# A helical minibinder against a Pedobacter Mor domain protein

The starting design was a 64-residue minibinder that laid its first two helices against a Mor transcription activator domain-containing protein from Pedobacter.

Target sequence: MPKPVKPVQDNNRHLEIFQALAIGTDPITGEVFSADSPYNQQEIIRPLFFAINQLEALTKKGNQGLARSEEEDKLLVERFGNGSKITELAKLHLRTYGAIKARLLKLERLQK

Starting sequence: PPERYFSKSERIAVLVFESLYDLYIKLKGSSEILDVMRQIFRYLAPGLSPEIVEYLKKIIEKAQ

Computed backbone of the complex, before any changes:
């Protein structure tokens, strides 16, 4: 059998699974978990709320924000390579000085 | 007996970890999501079959 070519990429499905669990329901059947189910315990529910928050942020930014972030990154690198100062980049990109510096470090354009 | 017949709890655990791993990748290797996987694994593992425990361990290992 060929291996799956695509990983699961549907953020809505992940969000549905985590949201169902966070309210104490089985994401497969929709049934409410019994009180003694491991999935009804804070040790499961609390970390899942963190994951929900990350997915919701990713969904808001994911389709458009990621593309804009890549485009912004290319422009940032181009401007920095052309000699723009970090203070000027902060103005041009509507970001703080620290945000620009951190991004350039992540893109390996500055020494740590 | 075929091991493909997993309990409801085990099927949910697989769904959760596969989704957490995908989120981990989408967040470019988030240490916080890895910690979520470890927290949930530690809590769930005593109630899971050895086959499922091994599968979830492999997911966590890939994330490290």
């Amino acid at each position: 059998m060929p291996k799956p070519v695509k990983p699961v990429q549907d953020n809505n499905r992940h969000l549905e699974i985590f949201q169902a669990l966070a309210i104490g329901t089985d994401p497969i059947t929709g049934e409410v978990f019994s009180a003694d189910s491991p999935y009804n315990q804070q040790e499961i529910i609390r970390p899942l709320f963190f994951a929900i928050n990350q997915l919701e942020a990713l969904t808001k930014k994911g389709n458009q924000g990621l593309a804009r972030s890549e485009e912004e990154d290319k422009l940032l690198v181009e401007r920095f390579g052309n000699g723009s100062k970090i203070t000027e980049l902060a103005k041009l990109h509507l970001r703080t000085y620290g945000a620009i510096k951190a991004r350039l470090l992540k893109l390996e354009r500055l020494q740590k | 007996p075929p091991e493909r017949y997993f309990s409801k709890s085990e099927r949910i655990a697989v769904l959760v970890f596969e989704s957490l791993y995908d989120l981990y990748i989408k967040l470019k290797g988030s240490s916080e999501i890895l910690d979520v996987m470890r927290q949930i694994f530690r809590y769930l593992a005593p109630g899971l079959s050895p086959e499922i425990v091994e599968y979830l361990k492999k997911i966590i290992e890939k994330a490290q």

All structures and binding outcomes described here were computed predictions, not measurements.

Binder helix 1 began at the target's loops, where its Lys8 formed salt bridges with target Asp26 and Glu31, and ran past target His14 and Phe18 toward Leu58. Helix 2 followed the target helix bearing Ile44, Pro47 and Phe50. Each design was made by editing the best binder so far, termed the parent, and was compared with it.

## Helix 1 and its neighbours

The first design combined p.Ser19Tyr and p.Ile33Asn. The serine had hydrogen-bonded to target His14 and touched Phe18, while the isoleucine lay against target Phe50 and Gln54. Binding was expected to be weaker than the parent's. The tyrosine kept both neighbours without the hydrogen bond, and the asparagine made no lasting contact, so either loss could have been responsible.

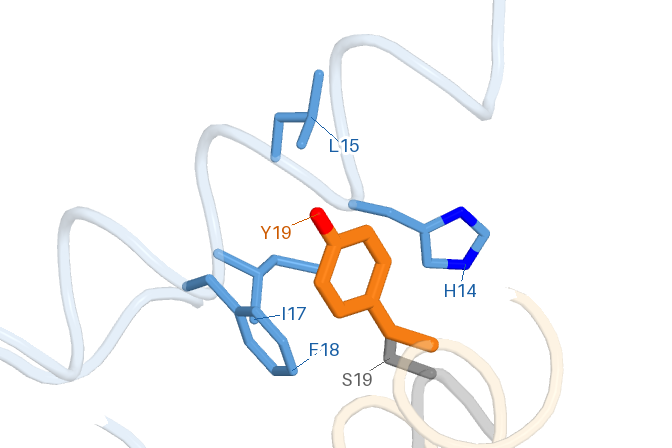
The p.Ser19Tyr site, with the old side chain gray, the new one orange, and target residues including His14 and Phe18 blue. Throughout, dashed lines are the polar contacts of just the one model drawn; the text follows the consensus of the predictions, so the two can differ.

The edits p.Arg11Lys, p.Leu20Gln and p.Leu23Phe replaced an arginine grazing target Ile28, a leucine on target Phe18, and a leucine against target Ala51, Gln54 and Leu55. They yielded a far looser predicted binder. It could not be placed reliably, so new contacts were unknown; a polar amide or a bulky ring may have disrupted this largely nonpolar patch.

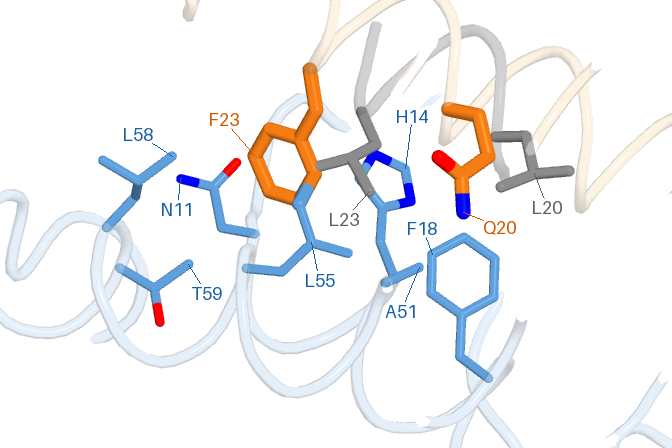
Edits p.Leu23Phe and p.Leu20Gln with target Phe18, Ala51 and Leu55.

Next, p.Ser9Ile and p.Leu27Asn altered a serine whose backbone hydrogen-bonded to target Tyr39 and a leucine resting on target Gln54. Predicted affinity stayed level with the parent's. The isoleucine kept the bond and added packing on target Pro38 and Tyr39, whereas the asparagine only brushed target Leu58. Gains and losses may have cancelled.

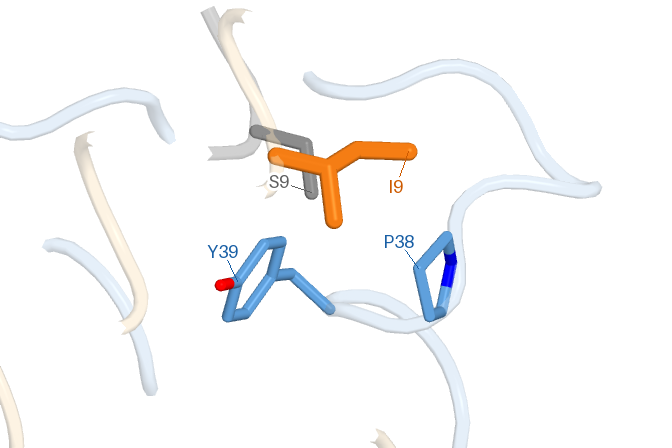
Edit p.Ser9Ile beside target Pro38 and Tyr39.

Together, p.Leu15Phe, p.Leu27Val and p.Ile33Asn changed residues that had met target Ile17 and Ile28, Gln54, and Phe50 and Gln54, respectively. Their computed effect was to reduce binding sharply. No dependable pose emerged to explain this, although both designs containing p.Ile33Asn had now fallen behind.

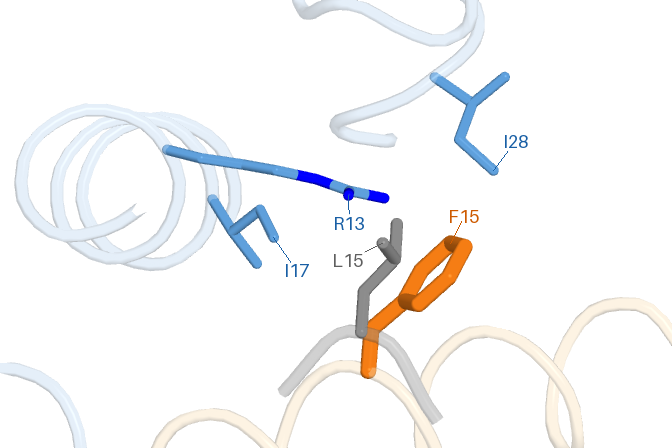
Edit p.Leu15Phe near target Arg13, Ile17 and Ile28.

In the design with p.Pro1Ser, p.Arg11Met and p.Asp22Glu, the old proline had no stable partner, the arginine grazed target Ile28, and the aspartate hydrogen-bonded to target His14. The edits were predicted to make the binder bind better, and it became the parent. The contacts did not explain why: serine and methionine behaved like their predecessors, and glutamate touched target His14 without the hydrogen bond.

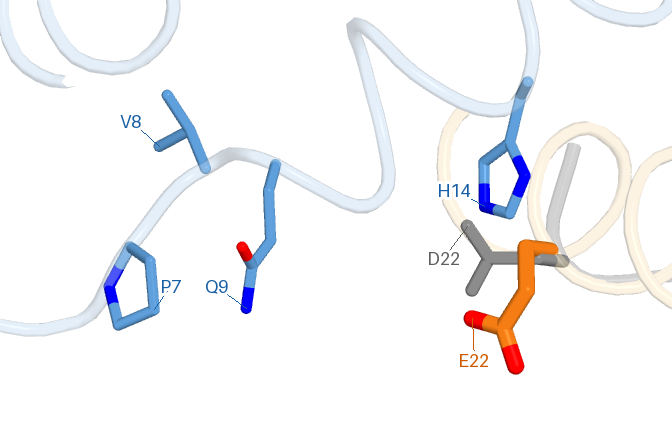
Edit p.Asp22Glu with target Gln9 and His14.

## Around the target's loops

The pair p.Leu15Gln and p.Tyr43Phe replaced a leucine on target Ile28 and a tyrosine against target Pro38, Gln41, Glu43 and Ile44. Expected binding was on par with the new parent's. The phenylalanine retained the same neighbours, suggesting that the hydroxyl was dispensable, while the glutamine only skimmed target Ile17.

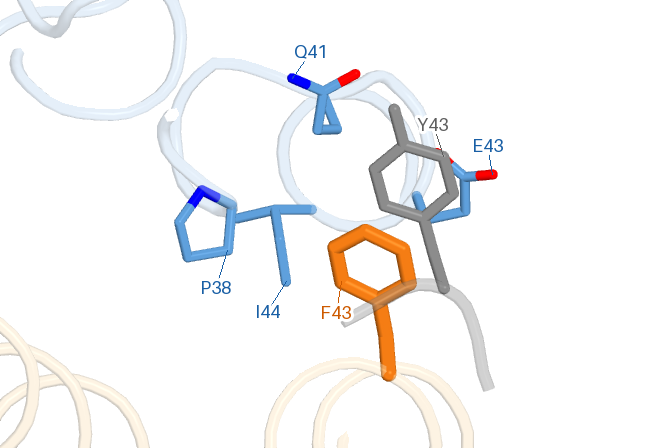
Edit p.Tyr43Phe among target Pro38, Gln41, Glu43 and Ile44.

The edits p.Ile12Thr and p.Val36Ile changed an isoleucine nestled among target Leu21, Pro27, Phe33 and Tyr39, and a valine on target Pro47 and Phe50. They gave a looser modelled binder. Binder Ile36 kept the valine's partners, but Thr12 lost target Leu21 and Phe33, and binder Lys8 lost its salt bridges. Threonine was probably too small and polar for this hydrophobic pocket.

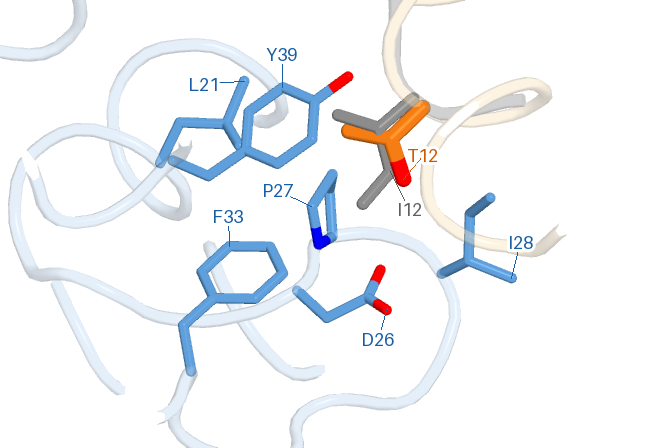
Edit p.Ile12Thr among target Leu21, Pro27, Phe33 and Tyr39.

Another design carried p.Ser9Val, p.Ile12Tyr and p.Leu44Trp. All three original residues had met target Tyr39, with the leucine also touching target Pro38 and Ile44. The binder showed a large predicted loss in affinity. Its placement was uncertain, but two larger aromatic side chains could plausibly have crowded the loops.

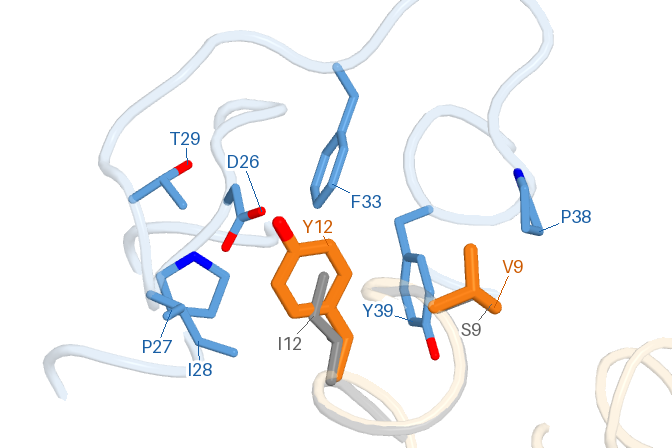
Edits p.Ile12Tyr and p.Ser9Val, laid onto the parent's pose, near target Pro27, Phe33 and Tyr39.

## Across both binding helices

With p.Leu23Lys and p.Glu32Met, a leucine on target Ala51 and Leu55 and a glutamate on target Phe50 were replaced. The net effect was to leave predicted binding about as it was. However, the binder adopted a different pose, with the lysine on target Glu43 and the methionine on target Pro38 and Gln41. The result therefore did not show that the original site tolerated lysine.

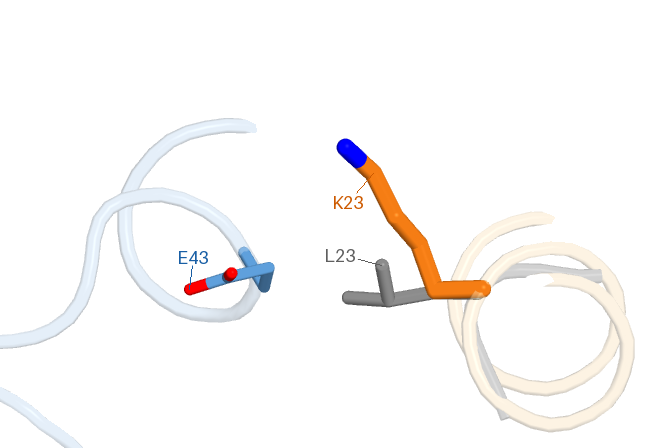
Edit p.Leu23Lys beside target Glu43, with the parent laid onto the new pose.

The edits p.Ile12Val, p.Lys26Phe and p.Gln39Phe altered the pocket isoleucine, a lysine that hydrogen-bonded to target Asn11 and touched Leu58, and a glutamine grazing target Pro47. They were predicted to make the design bind worse. Binder Phe26 met target Gln9 and Leu58, and binder Phe39 met target Glu43 and Pro47. The valine lost target Leu21, as threonine had, again suggesting an underfilled pocket.

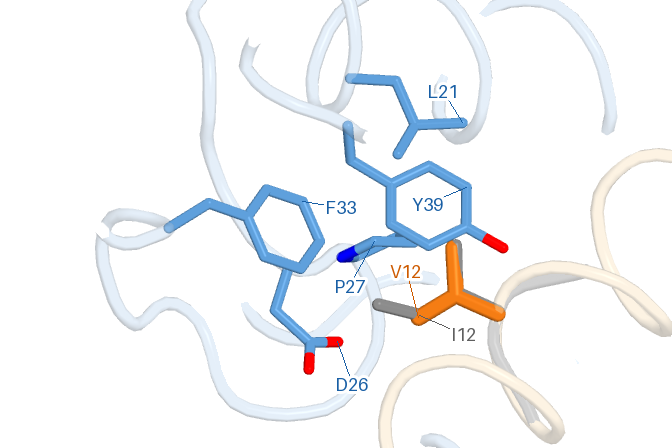
Edit p.Ile12Val among target Leu21, Pro27 and Phe33, with the parent laid onto the new pose.

Then came p.Ser9Met, p.Val16Ser and p.Val36Asp. Binder Ser9 had bonded to target Tyr39, Val16 lightly touched target Phe18, Leu21 and Leu48, and Val36 lay on target Pro47 and Phe50. Binding was expected to be far weaker than the parent's. The methionine kept the backbone bond and added packing, but the new serine lost target Leu48 and the aspartate lost target Phe50. Placing polar or charged groups against nonpolar surface was the likely cost.

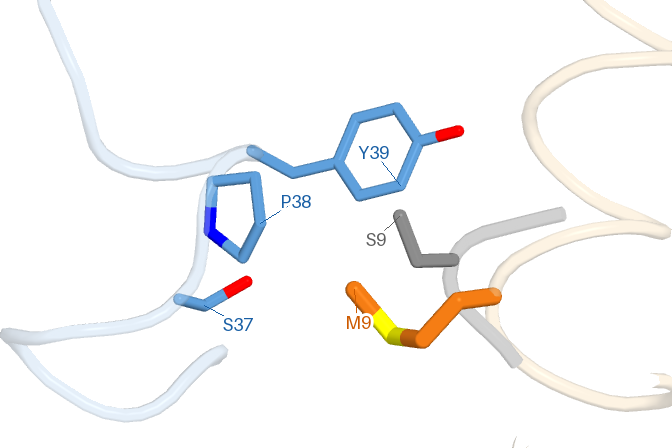
Edit p.Ser9Met beside target Ser37, Pro38 and Tyr39.

The pair p.Ala13Ile and p.Ile33Val changed an alanine with a backbone hydrogen bond to target Tyr39 and an isoleucine on target Phe50. It yielded a much looser predicted binder. Both new residues scarcely reached those partners, and binder Ile40 lost target Leu48. Extra bulk at one site and less at the other may have unseated the helices.

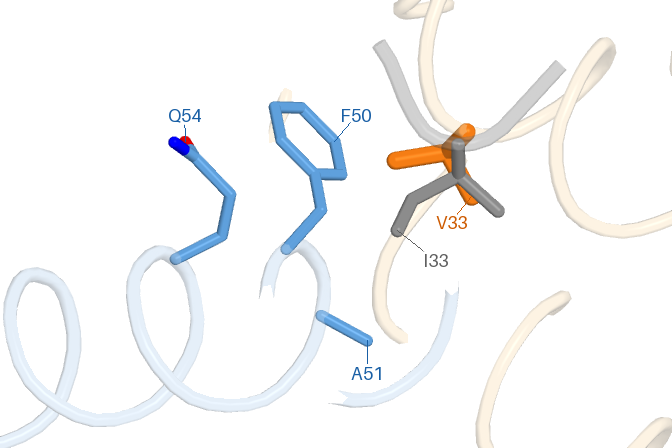
Edit p.Ile33Val near target Phe50, Ala51 and Gln54.

The edits p.Lys26Ala and p.Tyr43Lys replaced the lysine at target Asn11 and Leu58 and the tyrosine at target Pro38, Gln41, Glu43 and Ile44. The binder showed a predicted gain in affinity and became the parent. The alanine merely brushed target Leu58, the new lysine lay against target Glu43 and Ile44, and binder Val16 settled onto target Phe18 and Leu21. Closer seating of helix 1, or a positive charge near the target glutamate, may have helped, although no salt bridge appeared there.

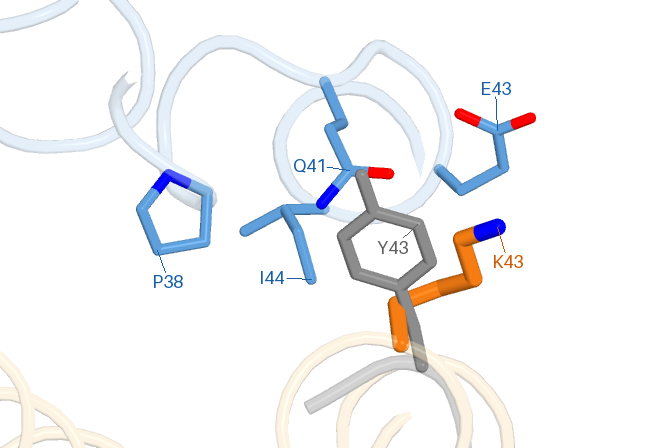
Edit p.Tyr43Lys among target Pro38, Gln41, Glu43 and Ile44.

On this parent, p.Val16Trp and p.Leu23Tyr replaced that valine and the leucine on target Ala51 and Leu55. Their effect was to reduce computed binding greatly. No reliable pose was found; there was perhaps too little room for aromatic rings, consistent with the earlier design containing p.Leu23Phe.

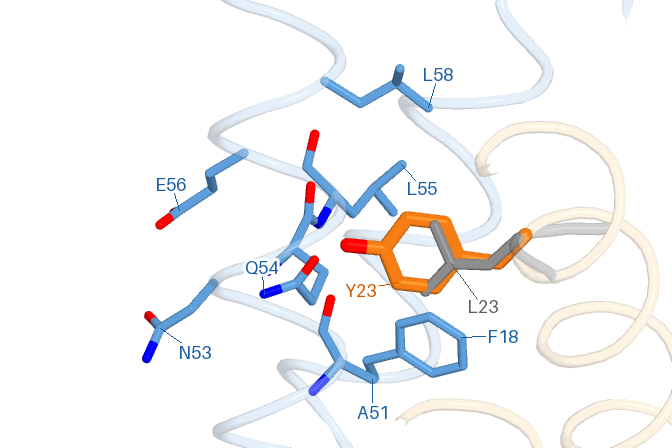
Edit p.Leu23Tyr, laid onto the parent's pose, near target Phe18, Ala51 and Leu55.

## Toward the helix ends

The edits p.Gln39Leu and p.Ala45Arg changed a glutamine now resting on target Pro47 and an alanine without a stable partner. The design was predicted to bind about as well as the parent. Neither new residue held a contact, suggesting that both positions were peripheral.

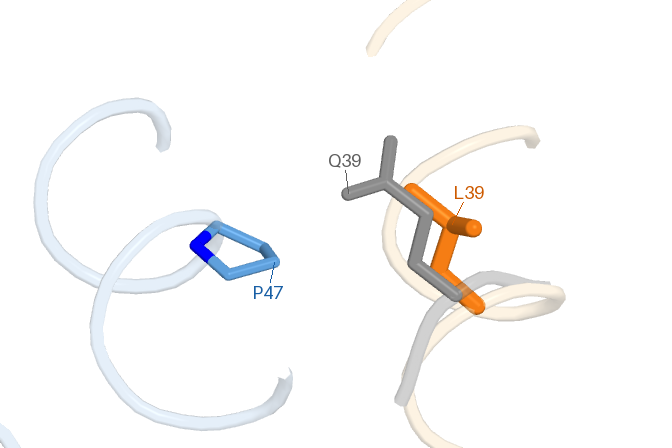
Edit p.Gln39Leu near target Pro47.

With p.Glu32Asp and p.Leu44Phe, the replaced residues were the glutamate on target Phe50 and the leucine against target Pro38, Tyr39 and Ile44. Expected binding was weaker than the parent's. The aspartate kept its partner, but the phenylalanine lost target Pro38, and the backbone bonds from binder Ser9 and Ala13 to target Tyr39 disappeared. The ring may have disturbed that tyrosine, outweighing a new salt bridge from binder Glu22 to target Lys6.

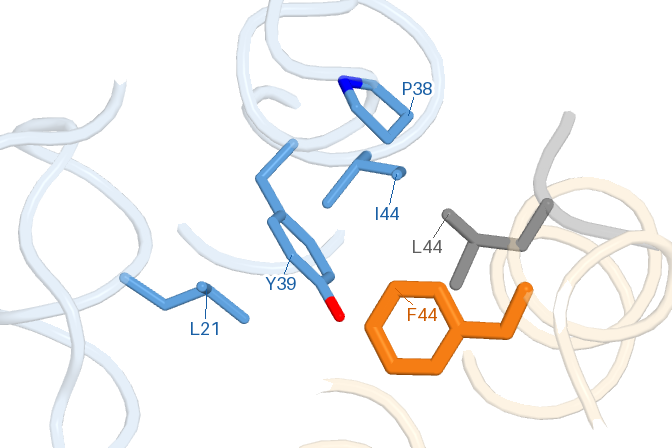
Edit p.Leu44Phe among target Pro38, Tyr39 and Ile44.

The pair p.Ser9Glu and p.Tyr55Phe altered the serine bonded to target Tyr39 and a helix 3 tyrosine with no lasting target contact. It yielded a modelled binder roughly equivalent to the parent. The phenylalanine stayed unengaged, while the glutamate lay against target Pro38 and Tyr39 and kept the bond, presumably because a backbone bond needs no particular side chain.

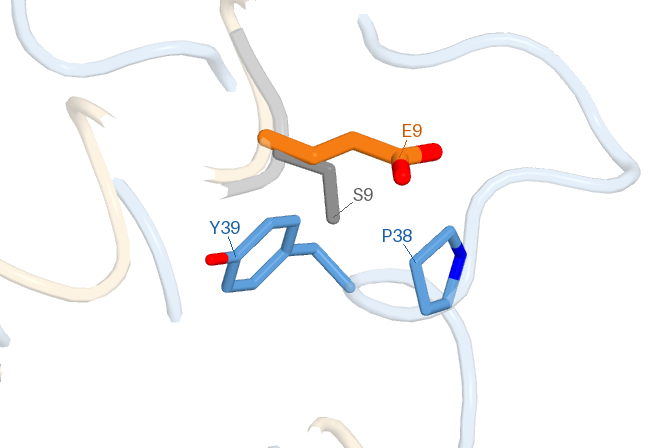
Edit p.Ser9Glu beside target Pro38 and Tyr39.

The edits p.Ala26Ile, p.Leu27Phe and p.Gln39Arg replaced the alanine brushing target Leu58, a leucine on target Gln54 and Leu58, and the glutamine on target Pro47. Predicted affinity fell far below the parent's. The phenylalanine kept the leucine's partners and the other two made only glancing contacts, but binder Val16 lost its packing on target Phe18 and Leu21. Added bulk may have lifted helix 1.

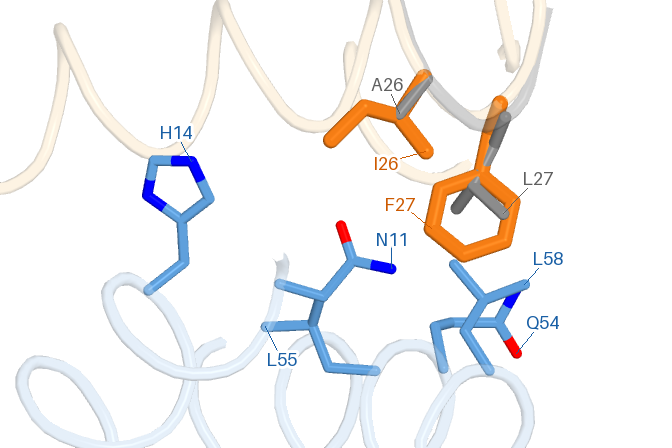
Edits p.Leu27Phe and p.Ala26Ile near target Asn11, Gln54 and Leu58.

## The whole interface

The best design carried p.Pro1Ser, p.Arg11Met, p.Asp22Glu, p.Lys26Ala and p.Tyr43Lys. Its interface was modelled with confidence, and its predicted binding was far better than the starting design's.

Final sequence: SPERYFSKSEMIAVLVFESLYELYIALKGSSEILDVMRQIFRKLAPGLSPEIVEYLKKIIEKAQ

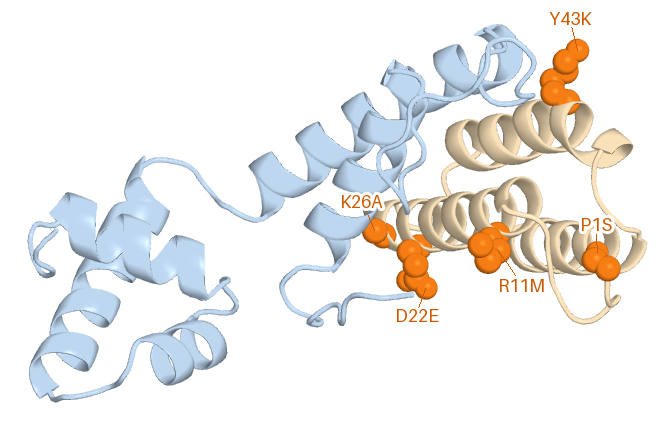
The final complex, with the target pale blue, the binder pale orange and side chains differing from the start as orange spheres.

The predictions favored an aliphatic binder face: Ile12 filling the pocket by the target's loops, Val16 and Leu20 on target Phe18, Leu23 on target Ala51 and Leu55, and Ile33, Val36 and Ile40 along the target helix bearing Pro47 and Phe50. Around target Tyr39, they favored a small Ala13, a leucine at binder position 44 and intact backbone hydrogen bonds. At the rim, the best design kept binder Lys8 paired with target Asp26 and Glu31, and combined a short Ala26 with Lys43. Binder position 9 accepted isoleucine or glutamate.

Predicted binding suffered in designs that shortened binder Ile12 or Ile33, put polar residues at positions 16, 20, 33 or 36, or introduced aromatic rings at positions 12, 15, 16, 19, 23, 27 or 44. Because every design combined edits, these preferences remained inferences about individual positions. Overall, the predictions favored closely fitting nonpolar side chains over added bulk.